# Recognition of an Exposed Backbone on Holliday Junction Resolvase

Where a helix gives way to a loop, a protein can expose polar backbone groups right beside hydrophobic side chains. A binder covering such a surface has to replace hydrogen bonds to water while also fitting against nonpolar carbon. Holliday junction resolvase, an enzyme that cleaves four-way DNA junctions, posed this problem to a nanobody. All structures and binding effects described here were computed, and none was measured in an experiment.

Target sequence: MKPQSAKAKGRSLQKWVCEKIAEVTGLEWGKDKPIESRPSGQSGTDVRLEDQVLKIFPFSVECKFQERWKIPQWIEQAKANKIEGTNWLLICKQSRQPPIVILEAEAFFDILKKAKMGVDG

Starting nanobody sequence: QVQLVESGGGLVRTGGSLRLSCAASGSISNALFMKWYRQAPGLQREWIATIYRRLPTVYASSVEGRFTGSRENEETVYLYLNNLEPEDTAVYYCEVTDLRLKLSYWGQGTQVTVSS

Computed backbone of the complex, before any changes:
């Protein structure tokens, strides 16, 4: 049995991320849906979100499924593709390991502050 | 256990308006959102809006600008249907997913019929 190609691995991670976003937001993903996986070779974030979705999920997602990691280079790509007003997220995966997320530490603490302080009244 | 009951459907002329409501019972406080779907005869069920507790409602492109979702309280959400067209004729359903159990709960639906 041959291993998945690099493109197939990248698409599988993007699909998984879209599914996770759809699950937590209660939205649909797919072609012409509020959440959409961006085809390889296109510029922009790896997960395309409609403007209204960005108001509830303000993240710009980059996905990397590789065995050797180039974190500084990938962070620069995530920043370059980031939509203004969002936080970048870099989702990284290796075979037979769980995906992980990398984000700015300040962004992480801001998320916790909002969650613990309750933005509701 | 969650039970969902939709109401507010009816017959309306093109250009008219309706307000649908969905009332939930049980442990609705575990839900992050409540969703509206519709199903026209012979078609697959179509997602149309997701209503959150404290965030703006998100709409399918087919209804954006004409439909407005809102939350009345912890148990009840509304869907305001404006500028209705015959293509909006469908049974409208609300849905809640329990993310821990990965179970979806649906109401019985309420019929909306738009005459030309």
């Amino acid at each position: 049995m041959k291993p998945q190609s690099a493109k197939a691995k990248g698409r599988s991670l993007q699909k998984w991320v879209c599914e996770k976003i759809a699950e937590v937001t209660g939205l649909e993903w797919g072609k012409d849906k509020p959440i959409e996986s961006r085809p390889s070779g296109q510029s922009g974030t790896d997960v395309r979100l409609e403007d209204q979705v960005l108001k509830i999920f303000p993240f710009s997602v980059e996905c990397k499924f590789q065995e050797r990691w180039k974190i500084p280079q990938w962070i620069e790509q995530a920043k370059a593709n980031k939509i203004e007003g969002t936080n970048w997220l870099l989702i990284c995966k290796q075979s037979r390991q769980p995906p992980i997320v990398i984000l700015e530490a300040e962004a992480f603490f801001d998320i916790l502050k909002k969650a613990k302080m309750g933005v509701d009244g | 256990q969650v039970q969902l009951v939709e109401s507010g459907g009816g017959l309306v002329r093109t250009g008219g308006s309706l307000r649908l409501s969905c009332a939930a019972s049980g442990s609705i406080s575990n839900a992050l959102f409540m969703k509206w779907y519709r199903q026209a005869p012979g078609l697959q069920r179509e997602w149309i809006a997701t209503i959150y507790r404290r965030l703006p409602t998100v709409y399918a492109s087919s209804v954006e600008g004409r439909f407005t979702g809102s939350r009345e309280n912890e148990e009840t959400v509304y869907l305001y249907l404006n500028n209705l067209e015959p293509e909006d004729t469908a049974v409208y359903y609300c849905e809640v997913t329990d993310l821990r159990l990965k179970l979806s709960y649906w109401g019985q639906g309420t019929q909306v019929t738009v005459s030309s």

Residues are numbered sequentially along each chain, without an antibody numbering scheme. The site on the target comprised the helical residues E23, V24, T25, Q52, V53, K55 and I56 and the loop residues G26, L27, E28, P34 and E50. The starting nanobody met it mainly through its first and second complementarity-determining regions (CDR1 and CDR2) and its framework residue W47. A script chose the mutations, and each variant was made from and compared with the current lead, the best design up to that point.

## CDR2 and CDR1 at the helix–loop junction

V58T, in the nanobody's CDR2, was predicted to be strongly deleterious. The valine had nestled against target L27, Q52 and I56, whereas the threonine variant could not be placed on the target with confidence. Threonine has nearly the shape of valine but exchanges a methyl group for a hydroxyl, so the likely cost was a polar group in largely nonpolar surroundings. The starting design remained the current lead.

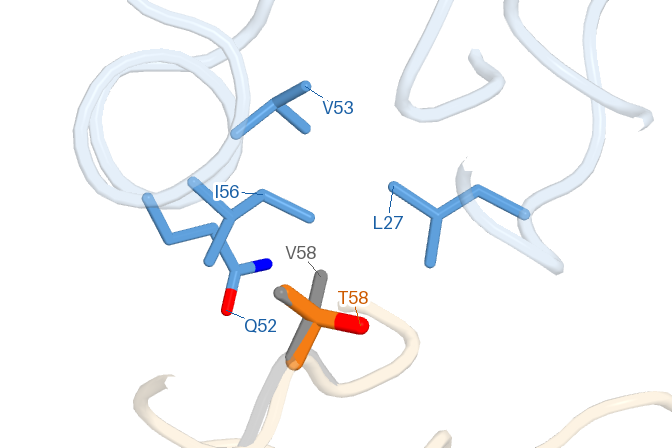
V58T, with the variant laid onto the earlier pose, showing the old side chain in gray, the new one in orange and target L27, Q52, V53 and I56 in blue. Dashes in these pictures mark polar contacts in a single prediction; only those that persist from model to model count as bonds in the text.

With F33R in CDR1, predicted binding was greatly reduced. The phenyl ring had lain across target T25 and G26, where the absence of a glycine side chain leaves the backbone open to close approach. No reliable binding mode emerged for arginine. A flexible, charged side chain that is costly to strip of water was probably a poor cover for this surface, and phenylalanine was retained.

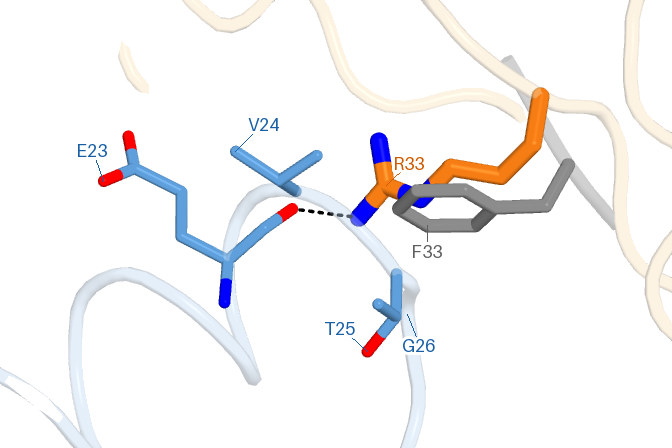
The nanobody's F33R mutation beside target E23, V24, T25 and G26.

## The CDR3 rim and the CDR2 face

The CDR3 mutation K102Y scored far below the current lead. The lysine had only grazed target E23, yet with tyrosine in its place the complex could no longer be modelled confidently. Opposite charges attract without close packing, so the lysine may have contributed through its charge near the glutamate, although so slight a contact could not establish this. The mutation was discarded.

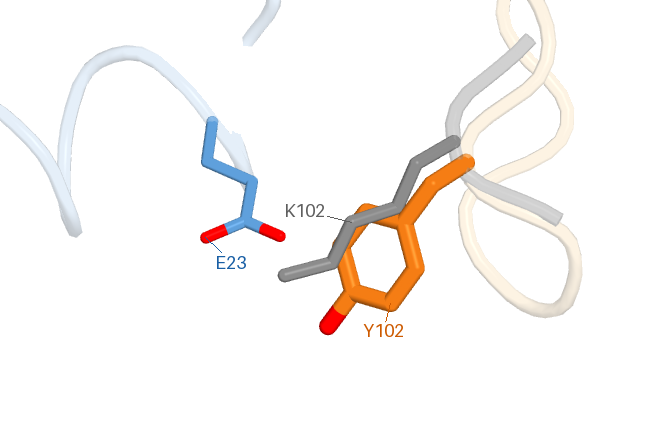
K102Y on the nanobody, shown with target E23.

V58Y, in CDR2, was expected to reduce affinity sharply. The tyrosine kept the contacts with target L27 and Q52, exchanged I56 for P34, and formed a hydrogen bond to E50. Elsewhere, nanobody F33 gained contact with target V24, but nanobody W47 lost target P34, and the backbone hydrogen bond from nanobody Y59 to target Q52 disappeared. Nanobody K102 also came close to the like charge of target K20. The large ring appeared to have shifted the whole interface, at a cost that its new hydrogen bond did not repay, and valine stayed.

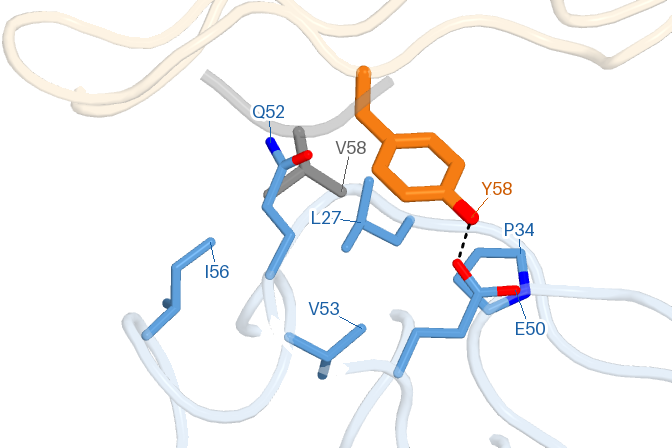
The nanobody's V58Y mutation among target L27, P34, E50, Q52, V53 and I56.

The L99V variant, altered in CDR3, was predicted to bind more weakly and was set aside. Leucine and the shorter, β-branched valine each made only glancing contact with target E23, so the contacts did not explain the difference.

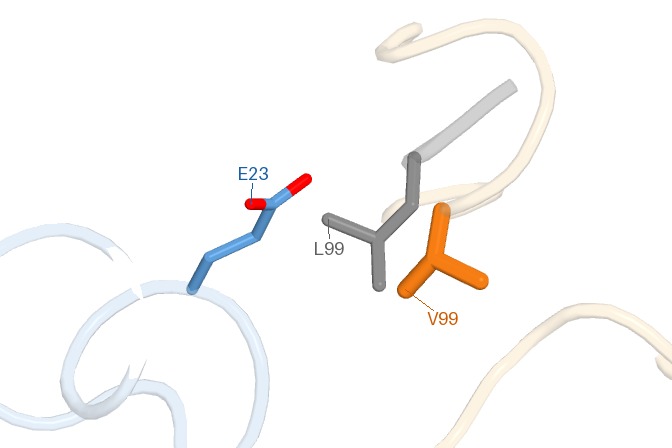
L99V on the nanobody, with target E23 nearby.

K102D, also in CDR3, was predicted to be highly deleterious. The lysine's marginal contact with target E23 gave way to a complex with no dependable geometry. Aspartate would be expected to repel the glutamate, but repulsion could not be the whole explanation, because uncharged tyrosine had also fared badly. Both mutations removed a long, positively charged side chain, which was the simplest shared cause to infer. Lysine was kept.

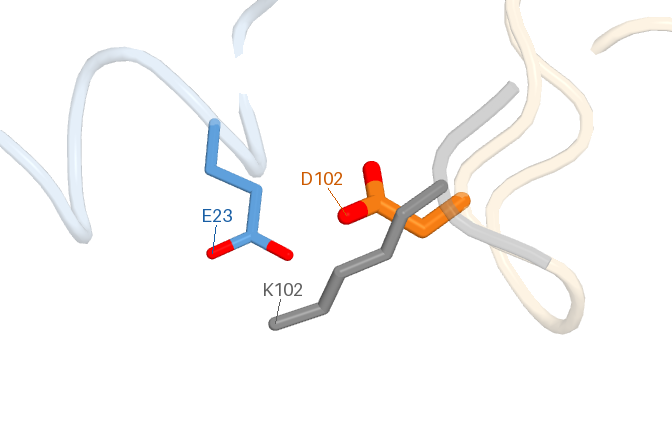
K102D and target E23, with the variant superimposed on the earlier design's pose.

## Along CDR2

R54N improved predicted binding, and this variant became the current lead. Neither the arginine nor the asparagine at this CDR2 position held a persistent contact with the target, so no direct interaction accounted for the gain. Asparagine is often well suited to turns and may have favored a useful loop conformation, but that remained conjecture.

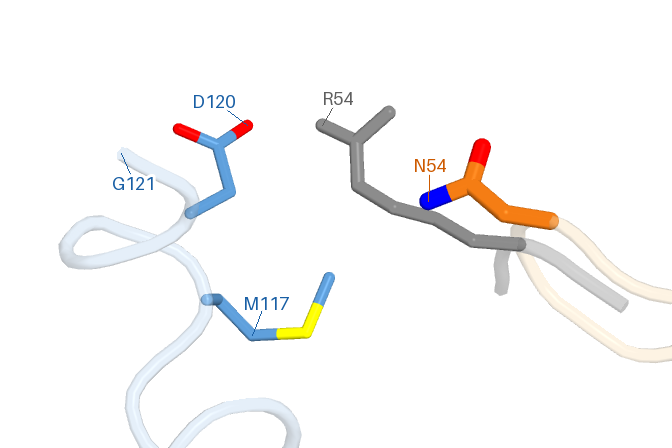
The nanobody's R54N mutation, drawn with target M117, D120 and G121.

Y52F, made on the lead that now carried N54, scored far below it. The tyrosine had formed a hydrogen bond to the backbone of target T25 while resting its ring against T25 and I56. With phenylalanine, the nanobody's placement became uncertain. Since these side chains differ only by a hydroxyl, the result pointed to that group and its bond to the target backbone as an anchor of the interface. Tyrosine was retained.

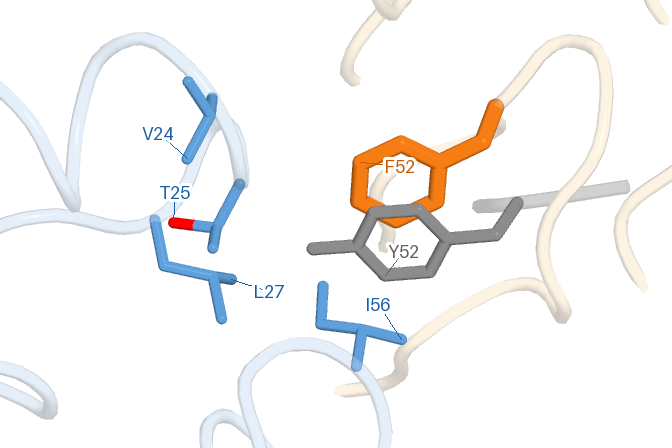
Y52F on the nanobody, alongside target V24, T25, L27 and I56.

Predicted binding fell steeply with Y59D, at the far end of CDR2. The backbone of Y59 had been hydrogen-bonded to target Q52, whereas the aspartate variant only brushed that residue. A side chain can affect a bond made by its own backbone, and the short, charged aspartate may have disturbed the local strand geometry or its approach to the target. The change was not adopted.

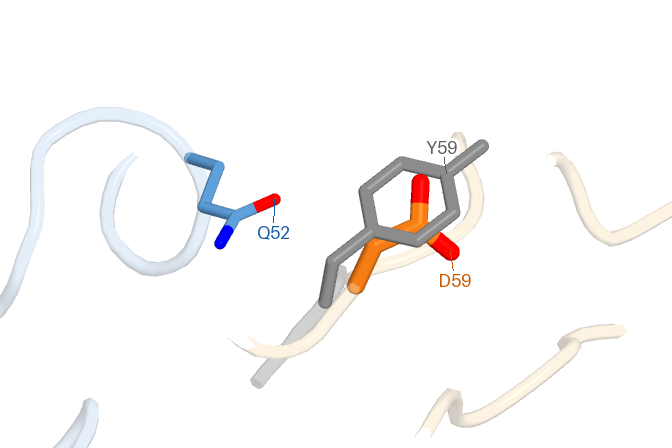
The nanobody's Y59D mutation next to target Q52.

T57H was expected to reduce affinity and was not carried forward. Both threonine and histidine lay at the very edge of contact with target Q52, which left the loss unexplained by the interface. The preference of threonine for extended backbone conformations might have helped to support this part of CDR2.

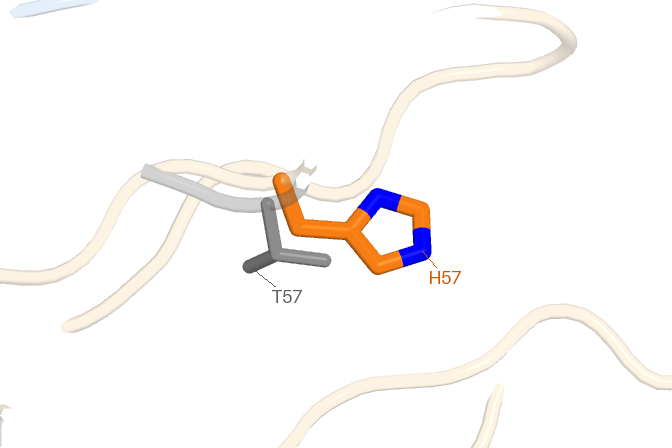
T57H on the nanobody, with no target residue near enough to be drawn.

Y59Q was predicted to be neutral, and the current lead stayed as it was. Glutamine preserved the backbone hydrogen bond to target Q52 that tyrosine had made. Read together with Y59D, this suggested that the aromatic ring was dispensable, provided that its replacement left the backbone able to make the bond.

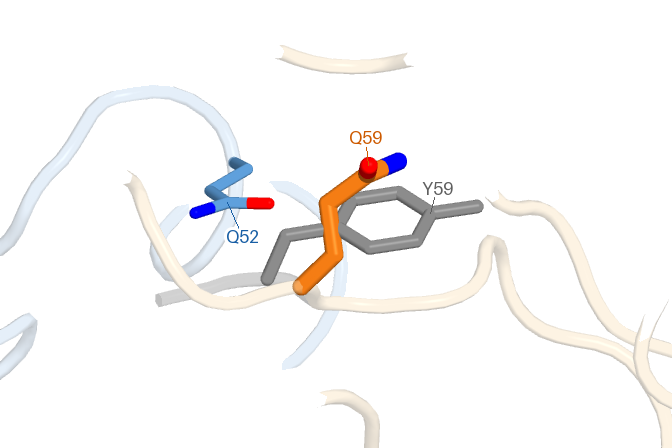
Y59Q on the nanobody, shown with target Q52.

The L55R variant was predicted to bind more weakly than the current lead. Leucine had leaned against target I56, and arginine still did so. The methylene groups of arginine can make nonpolar contact, but they probably matched the isoleucine less well than a branched hydrocarbon did, and the mutation also brought a positive charge into the neighborhood of target K55. Leucine remained in place.

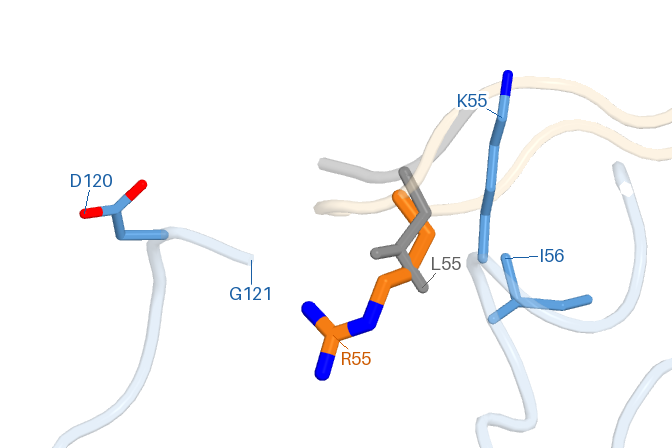
The nanobody's L55R mutation with target K55, I56, D120 and G121.

## CDR1 and the adjoining hydrophobic patch

L32F, in CDR1, left predicted binding essentially unchanged and was not taken up. Leucine had only skimmed target V24, and the larger phenylalanine did no more. Added hydrophobic surface generally helps when it becomes buried, and this position seemed to offer little opportunity for that.

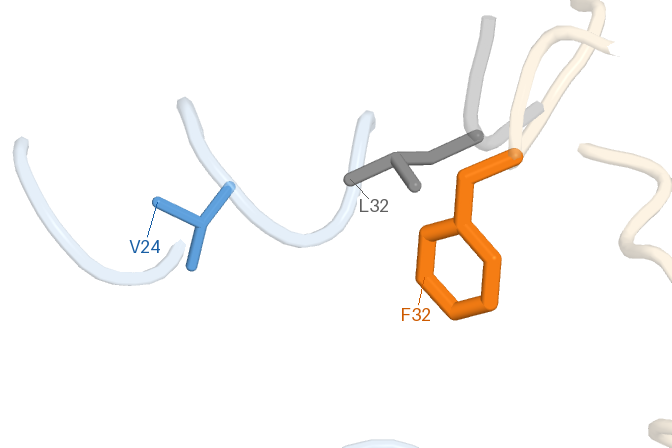
L32F on the nanobody, beside target V24.

V58A, in CDR2, was predicted to be strongly deleterious. In the current lead the valine sat snugly against target L27 and Q52, which alanine scarcely reached. As with V58Y, nanobody F33 picked up target V24, while nanobody W47 lost target P34 and nanobody Y59 lost its backbone hydrogen bond to target Q52. Smaller, larger and more polar replacements had all scored far lower, suggesting that a nonpolar group of about valine's size helped to seat the neighboring contacts. Valine was again kept.

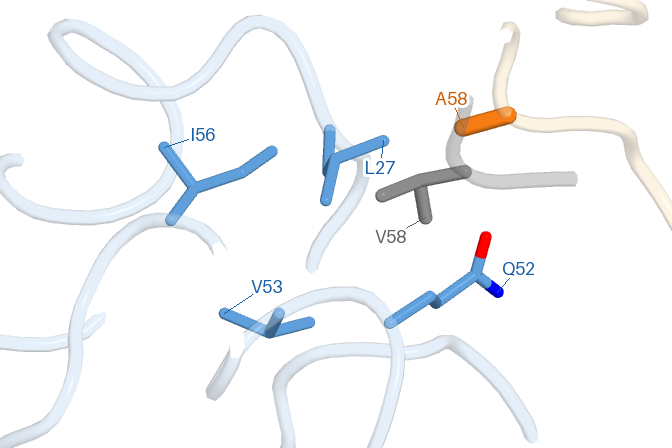
The nanobody's V58A mutation among target L27, Q52, V53 and I56.

The CDR1 mutation L32T was expected to enhance affinity, and it joined R54N in the current lead. The faint contact of leucine with target V24 was lost, and threonine made no lasting contact of its own, so the benefit had no direct explanation at the interface. Given that phenylalanine had been neutral, hydrophobic bulk apparently contributed little here, and a small polar residue may have better suited the loop or its exposure to water.

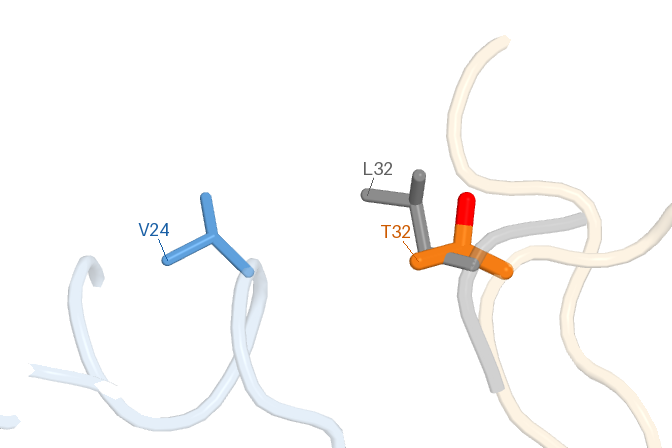
L32T on the nanobody, drawn with target V24.

F33M, at the next CDR1 position, scored below the updated lead and was dropped. Methionine covered target T25 and G26, as phenylalanine had. Unlike arginine, it preserved a defined complex, which was consistent with a need for nonpolar character. Its flexible chain presumably fitted the exposed backbone less well than a flat, rigid ring.

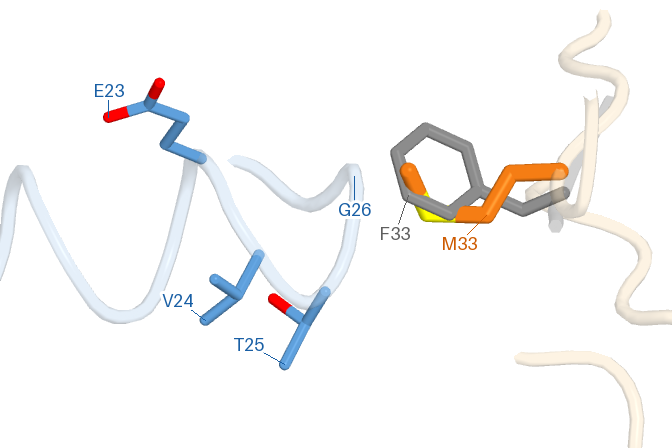
The nanobody's F33M mutation alongside target E23, V24, T25 and G26.

With S29D, also in CDR1, predicted binding was about the same, and serine was retained. Neither residue engaged the target consistently, so the added negative charge probably stayed in solvent, where it had little effect.

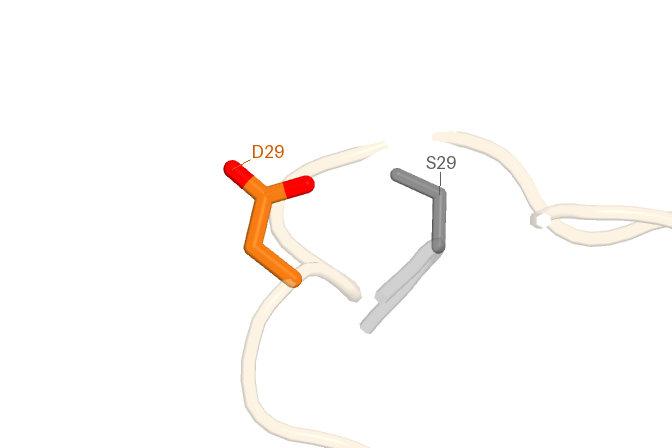
S29D, with the earlier nanobody laid onto the new pose and no target residue close enough to be drawn.

## The interface as a whole

The best design overall carried R54N and L32T. It was predicted to bind more tightly than the starting nanobody, and its interface was modelled with moderate confidence. It kept the original interactions and also showed nanobody P56 resting against target K55.

Final nanobody sequence: QVQLVESGGGLVRTGGSLRLSCAASGSISNATFMKWYRQAPGLQREWIATIYRNLPTVYASSVEGRFTGSRENEETVYLYLNNLEPEDTAVYYCEVTDLRLKLSYWGQGTQVTVSS

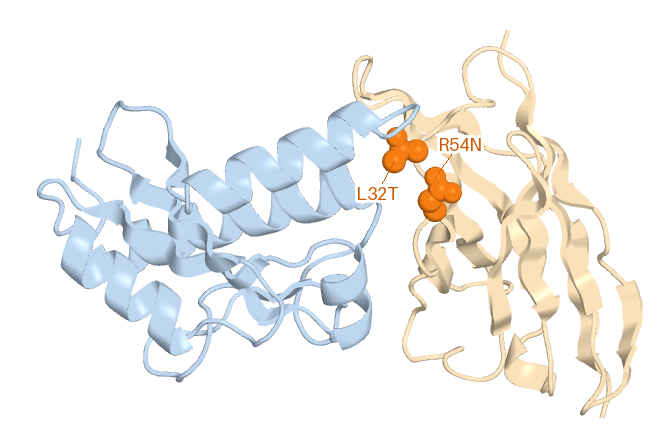
The final complex, with the target in pale blue, the nanobody in pale orange and the side chains changed by L32T and R54N as orange spheres.

The predictions favored a binder that satisfied the target backbone at T25 and G26 and surrounded it with closely fitting nonpolar groups. On the nanobody, this meant a tyrosine with its hydroxyl at position 52, an aromatic ring at 33, a compact hydrophobic valine at 58 and an aliphatic leucine at 55. Position 59 accepted tyrosine or glutamine, both of which preserved the backbone hydrogen bond to target Q52. Nanobody T50 bonded to the backbone of target G26, nanobody K35 lay against that glycine, and nanobody W47 covered target L27, E28 and P34, although these positions were never varied.

At the nanobody's periphery, the predictions favored threonine at 32 and asparagine at 54, along with keeping T57, L99 and the positively charged K102 despite their faint contacts. They disfavored arginine at 33 or 55, aspartate at 59, removal of the hydroxyl at 52, and each change of size or polarity tried at 58, even one that added a hydrogen bond.